Designing a minibinder for TsaE

The target is the tRNA threonylcarbamoyladenosine biosynthesis protein TsaE.

Target sequence: MTMQWRLADEDRQVALGEALGRALAGQGSVYLEGELGAGKTTLTRGILRAHGHQGAVKSPTYTLVEPYELGEVRVHHFDLYRLGDPEELEFIGGRDLLGEAALCVIEWPERGRGWLPEPDVRVQLYLDEPGRVAVLHAGTDHGRRVLECLAAGMPAQDDHPASRHDGRGKDMAGKDEQDS

Starting binder sequence: DPPISRADLRAVQRTYAQIHRLTRRLNDKTAELSAGGPMSGGNRRELRRAQREYARRARRHMRRMRRLAAGSRRARRFVEGLAANIEDFIAENQ

Co-folded model of the target and the binder:
Amino acid sequence: MTMQWRLADEDRQVALGEALGRALAGQGSVYLEGELGAGKTTLTRGILRAHGHQGAVKSPTYTLVEPYELGEVRVHHFDLYRLGDPEELEFIGGRDLLGEAALCVIEWPERGRGWLPEPDVRVQLYLDEPGRVAVLHAGTDHGRRVLECLAAGMPAQDDHPASRHDGRGKDMAGKDEQDS
Amino acid sequence: DPPISRADLRAVQRTYAQIHRLTRRLNDKTAELSAGGPMSGGNRRELRRAQREYARRARRHMRRMRRLAAGSRRARRFVEGLAANIEDFIAENQ
């Protein structure tokens, strides 16, 4: 299952994150793919706002994981850009973090390829100046239900497969020290 | 390369968690001291003190992690990468 949204500005990006966060309801895994500046952390801010987080959100580029305790919900925000080897996820307790009843939001999941399981939802973010395009793929039955719930609350643009989104090219894995 | 023991892995994970708590506390302090707009001279001095304390404590934890990782090349690679990340964070926050 694949759905997409055109996001005219940052407020729409946060709104999609909020709707996605509500649909996830405090549990599941979301992988965020996109080049530097594509809006991965902006989307994460929306997801966290849906669970009651009011403060700033900064990607945990240096420490790899930032936990949030938001009432009954735990959110683990990962940034794997600086991960040297997928197996290094063992040293930060990644099995426990991914295995517990929590919401995991993972930026740069390709750095963990071979170690990370299939996500419930995979998000690909593309530049579409002045906005963005978000293409969401369900990876599990839970992810499928999440996307259906999300679309009921924030209708997708075109229900067609992602092959109908523009020819913006592929995600770039490039990232500097200032990933948002 | 021999696998790190289960006990040493848990100790590495616990030490990582302590560094993470220090990092979060510094980030929270920074946000608190900057919340009212341009930072006062008193708030800037308090922040610099907190940054120095963070660096001291984080580096102590990194030395502990290096000792725990000494027998595993994979663990050493992780620890040296994390140490470099923490030094970059310290430099960015000065």

All structures and binding outcomes here are computed predictions, not measurements.

Problem: The template, meaning the best design so far, begins as the starting binder. In its third helix, N85 lies against target Y62 and R82, hydrogen bonding to R82 and the backbone of Y62. Should the N85V variant bind worse?

Solution: Yes, it is predicted to bind far worse. Valine still touches Y62 and R82, but the hydrogen bonds are gone. Their loss may be the cause, as may the poor fit of a beta-branched side chain in a helix. N85 stays.

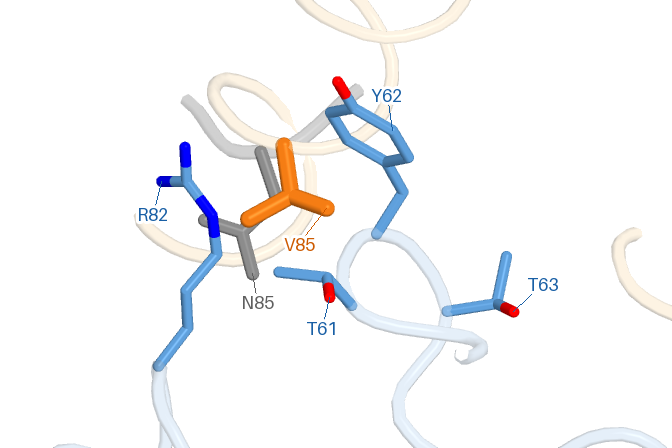
N85V near target T61, Y62, T63 and R82, with the old side chain gray, the new one orange and target residues blue. Throughout, dashed lines are the polar contacts of just the one model drawn; the text follows the consensus of the predictions, so the two can differ.

Problem: Binder H20, in the first helix, hydrogen bonds to target E66 and the backbone of V65, and rests on P67. What does H20R do to recognition of the target?

Solution: Predicted recognition improves. Arginine gives up those hydrogen bonds and lies against V65 and P67, while binder R24 gains packing against E66. The long, flexible side chain may fit this target strand better than the histidine ring does. H20R joins the template.

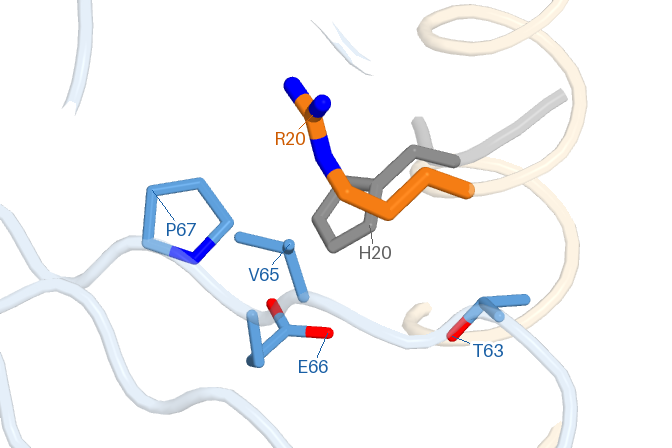
H20R with target T63, V65, E66 and P67.

Problem: One helical turn along, binder R24 leans on target E66 and forms a salt bridge with it. If the R24G variant were built, would it beat the template?

Solution: Probably not; they are predicted to be even. Glycine makes no lasting contact with the target, so the salt bridge seems to add little, perhaps because water competes for the charges. R24 stays.

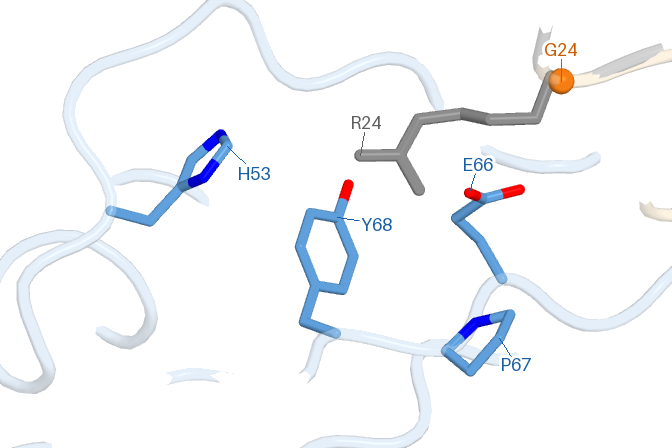
R24G with target H53, E66, P67 and Y68.

Problem: Early in the first helix, binder R10 forms a salt bridge with target D96. Would the R10N variant outcompete the template?

Solution: Plausibly not; the models look evenly matched. The shorter, neutral asparagine has no stable contact with the target, suggesting that this charge pair is dispensable too. The template keeps R10.

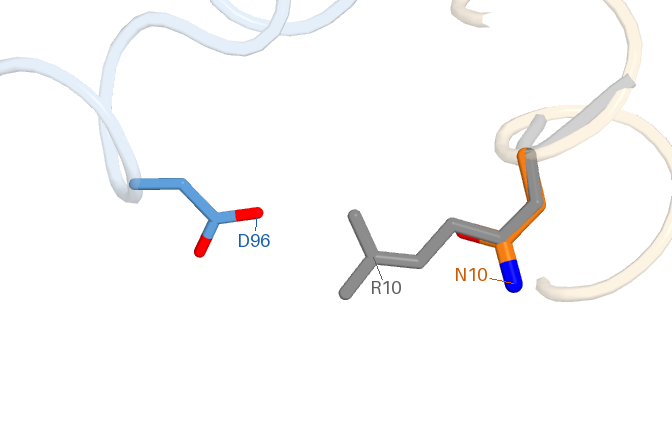
R10N with target D96.

Problem: Binder F89, late in the third helix, rests against Y62 in a target loop. Does F89P reduce affinity?

Solution: Yes, predicted affinity falls sharply. Proline keeps no hold on the target, and its neighbours suffer as well: binder N85 loses its hydrogen bonds to target Y62 and R82, and binder D88 no longer packs against Y62. Proline lacks the backbone NH that a helix needs, so it probably distorts this whole stretch. The edit is dropped.

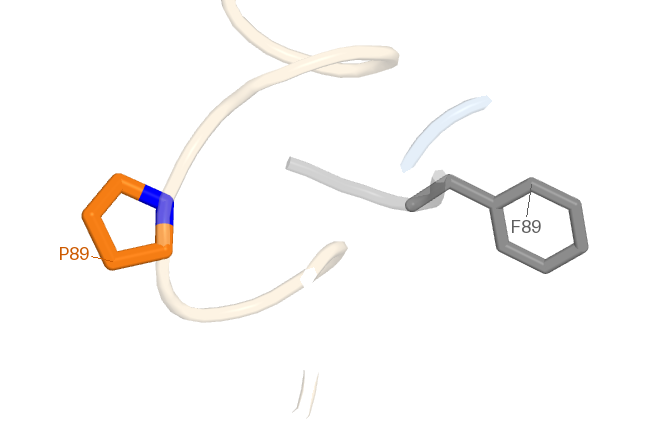
F89P, with the old binder laid onto the new pose and no target residue near enough to draw.

Problem: Return to binder R24, with its packing and salt bridge to target E66. Should the R24K variant bind worse than the template?

Solution: No, it is expected to bind about as well. Lysine still lies against E66 but forms no salt bridge. Together with the glycine result, this suggests that little depends on this side chain. R24 remains.

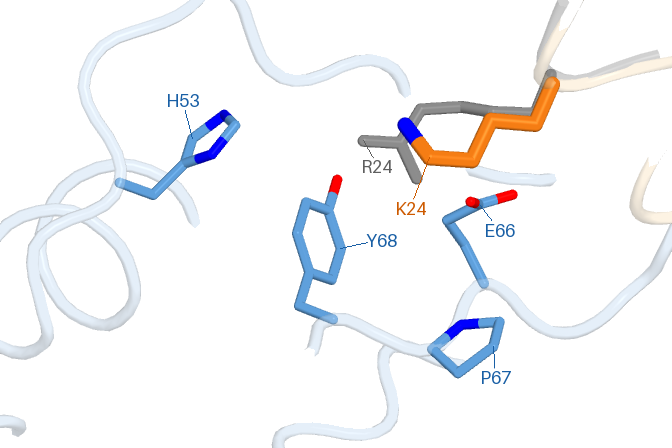
R24K with target H53, E66, P67 and Y68.

Problem: Binder F78, in the third helix, sits against E88, F91 and I92 of a target helix. How does F78K affect recognition?

Solution: Recognition improves in the prediction. Lysine touches target D85, E87, E88 and F91, with salt bridges to D85 and E87. Binder L82 now packs against target E88 and I92, and binder Y16 against target T63. This acidic patch may suit a polar side chain better than a bulky hydrophobic ring, though so much shifts that the cause is uncertain. Binder N85 even loses its packing on target Y62 and its earlier hydrogen bonds, so those bonds are evidently not always needed. F78K joins H20R in the template.

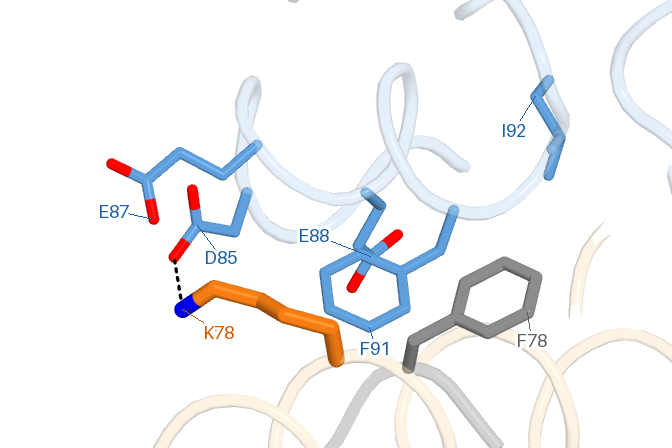
F78K with target D85, E87, E88, F91 and I92.

Problem: Binder K78 now touches target D85, E87, E88 and F91, pairing its charge with D85 and E87. Would a K78H variant beat the template?

Solution: Probably not; the prediction is a tie. Histidine touches the same residues without the salt bridges, which suggests that they are not the source of lysine's advantage over phenylalanine. K78 stays.

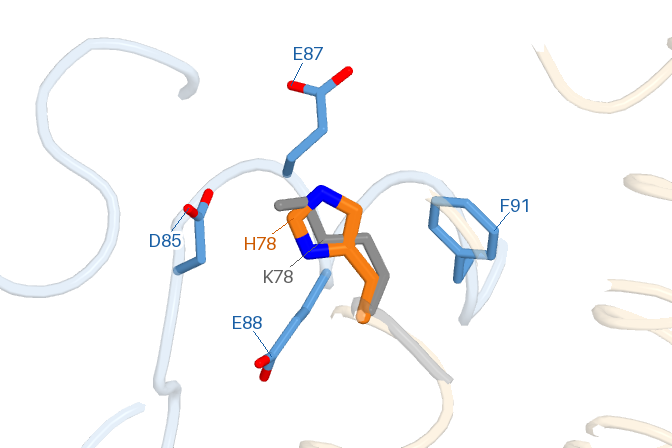
K78H with target D85, E87, E88 and F91.

Problem: Binder I86, in the third helix, only grazes target Y62 and T63. Would the I86L variant outcompete the template?

Solution: Plausibly not; their predicted binding is much alike. Leucine brushes the same residues just as lightly, and exchanging similar hydrophobic side chains at so slight a contact presumably changes little. I86 is kept.

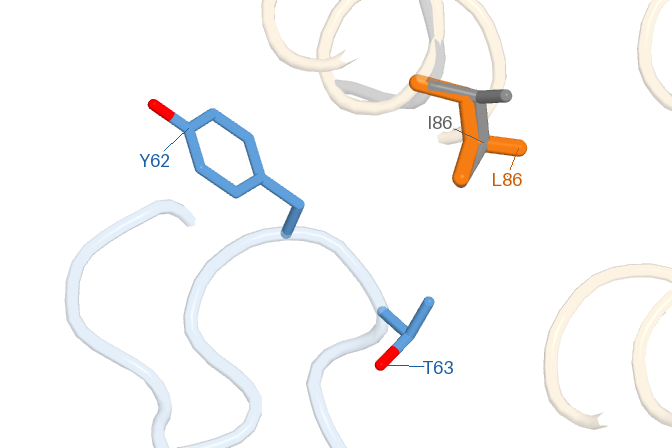
I86L with target Y62 and T63.

Problem: Binder R74, also in the third helix, makes only glancing contact with target E87 in the template. Does R74N reduce affinity?

Solution: No, computed affinity seems steady. Asparagine is similarly on the fringe of E87, so the positive charge was probably contributing little. The template keeps R74.

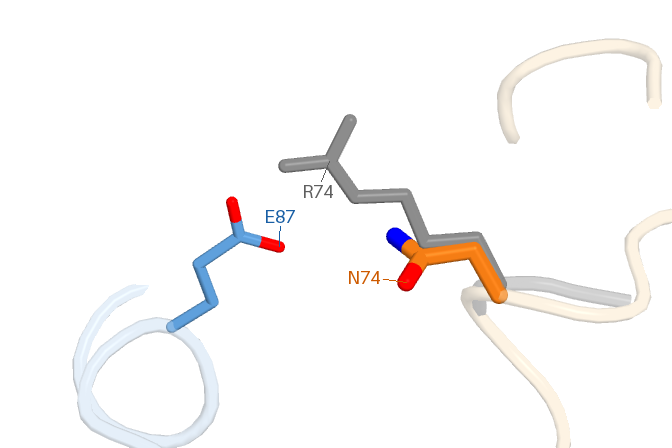
R74N with target E87.

Problem: Consider again binder F89 and its contact with the ring of target Y62. Should the F89M variant bind worse than the template?

Solution: No, it is predicted to bind about the same. Methionine also packs against Y62. A flexible, helix-friendly hydrophobic side chain apparently serves as well as an aromatic ring. F89 stays.

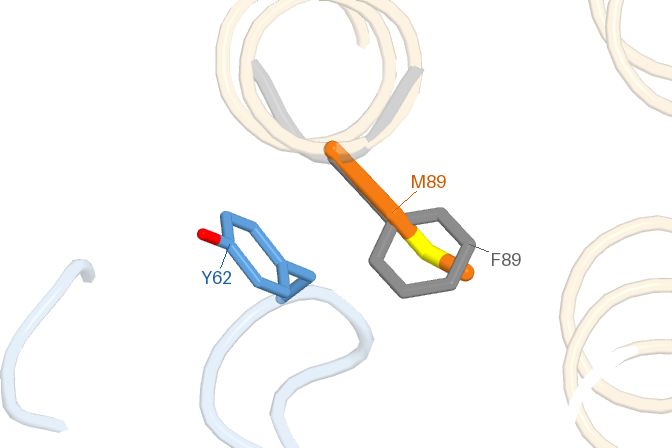
F89M with target Y62.

Problem: Binder K78 forms salt bridges with target D85 and E87 while touching E88 and F91. What does K78R do to recognition?

Solution: Modelled recognition is essentially unchanged. Arginine reproduces the packing and the salt bridges, and binder R74 settles against target E87 without evident benefit. The two long, basic side chains appear interchangeable here, and K78 remains.

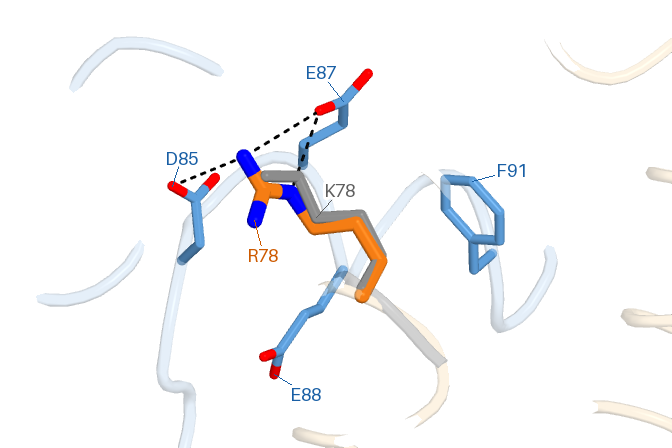
K78R with target D85, E87, E88 and F91.

Problem: The template's F89 lies against target Y62. If the F89Y variant were made, would it be the better binder?

Solution: Probably not; the two are predicted to be level. Tyrosine keeps the contact with Y62, and its hydroxyl gains no hydrogen bond to the target. Phenylalanine, methionine and tyrosine probably all work because they can cover Y62 within an intact helix, which proline would disrupt. F89 is kept.

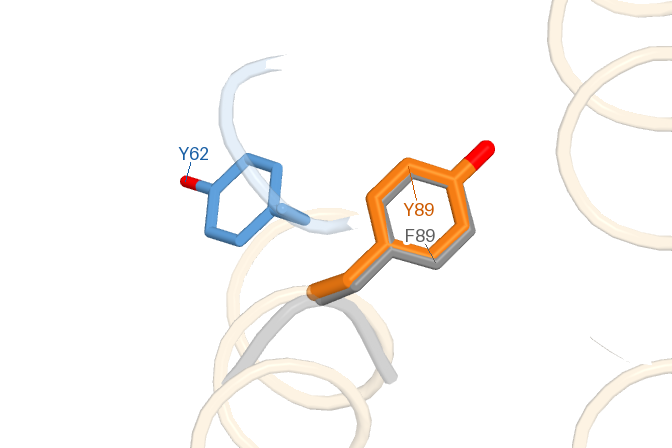
F89Y with target Y62.

Problem: The K78E edit reverses the binder charge that pairs with target D85 and E87. Would this variant outcompete the template?

Solution: Plausibly not; they come out evenly matched in the prediction. Glutamate still touches target D85, E87, E88 and F91, and hydrogen bonds to the backbone of E88. Its charge sits close to the like charges of D85 and E88, yet no clear penalty appears, and the contacts do not fully explain why. K78 stays.

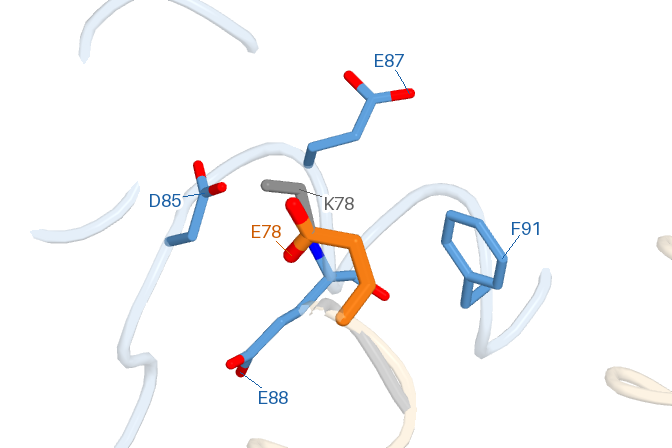
K78E with target D85, E87, E88 and F91.

Problem: K78D puts a shorter acidic side chain in place of the binder lysine that reaches target D85, E87, E88 and F91. Does it reduce affinity?

Solution: No, predicted affinity holds steady. Aspartate packs against target E87, E88 and F91, again close to the negative charges of D85 and E88, and binder L82 gains contact with F91. Charge seems to matter little at this position. The template is unchanged.

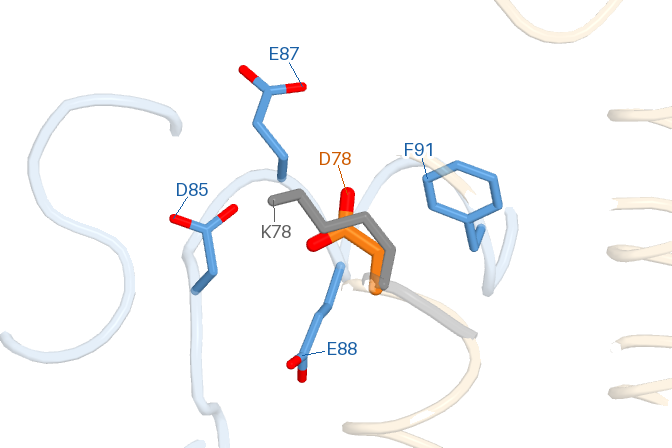
K78D with target D85, E87, E88 and F91.

Problem: K78S swaps the same binder lysine, with its salt bridges to target D85 and E87, for a small, neutral residue. Should this variant bind worse than the template?

Solution: No, it is expected to bind about equally well. Serine touches only target E88 and F91. Since basic, acidic and neutral polar residues all perform alike, the gain from F78K most likely comes from removing phenylalanine, perhaps letting binder L82 settle onto the target. K78 is retained.

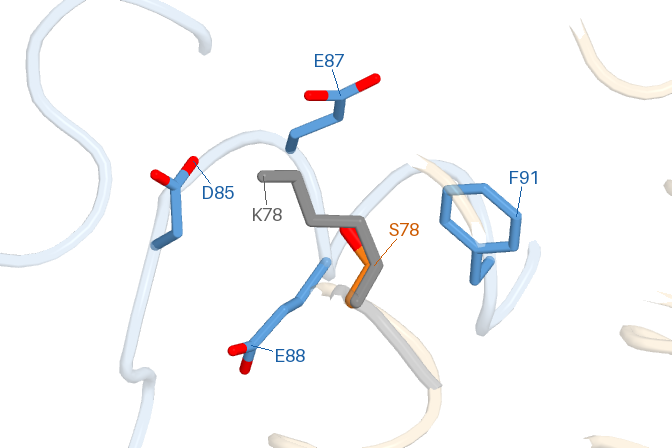
K78S with target D85, E87, E88 and F91.

The best design overall carries H20R and F78K, and is predicted to bind far better than the starting binder, with a confidently modelled interface.

Final binder sequence: DPPISRADLRAVQRTYAQIRRLTRRLNDKTAELSAGGPMSGGNRRELRRAQREYARRARRHMRRMRRLAAGSRRARRKVEGLAANIEDFIAENQ

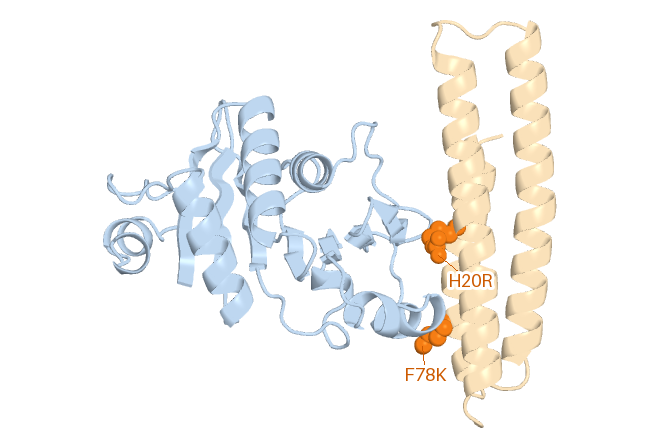
The final complex, with the target pale blue, the binder pale orange and the side chains that differ from the start as orange spheres.

What, then, does TsaE want from a binder? In the model, hydrophobic binder residues I4, L9, V12 and A75 gather around target F91, while binder Y16 and L82 cover target I92. Binder Q13 and Y16 hydrogen bond to the target backbone at E90 and T63, respectively. At the target's loops, binder D88 pairs with R82 and binder E92 hydrogen bonds to Y62. None of these positions is varied here, so their importance is inferred from the structure alone.

Among the edited binder positions, the predictions favor arginine over histidine at 20, against target V65 and P67. At 78, facing the target's acidic patch, they favor a polar residue of any charge over phenylalanine. At 89 they favor a sizeable side chain that can lie against target Y62, whether phenylalanine, methionine or tyrosine. At 85 they favor asparagine over valine, although its hydrogen bonding shifts, ending on the backbone of target R82.

Binder positions 10, 24, 74 and 86 tolerate the edits tried, and a salt bridge in the model is by itself weak evidence that a residue matters. The predictions argue most strongly against valine at 85 and proline at 89, both in the stretch of the binder's third helix that faces target Y62.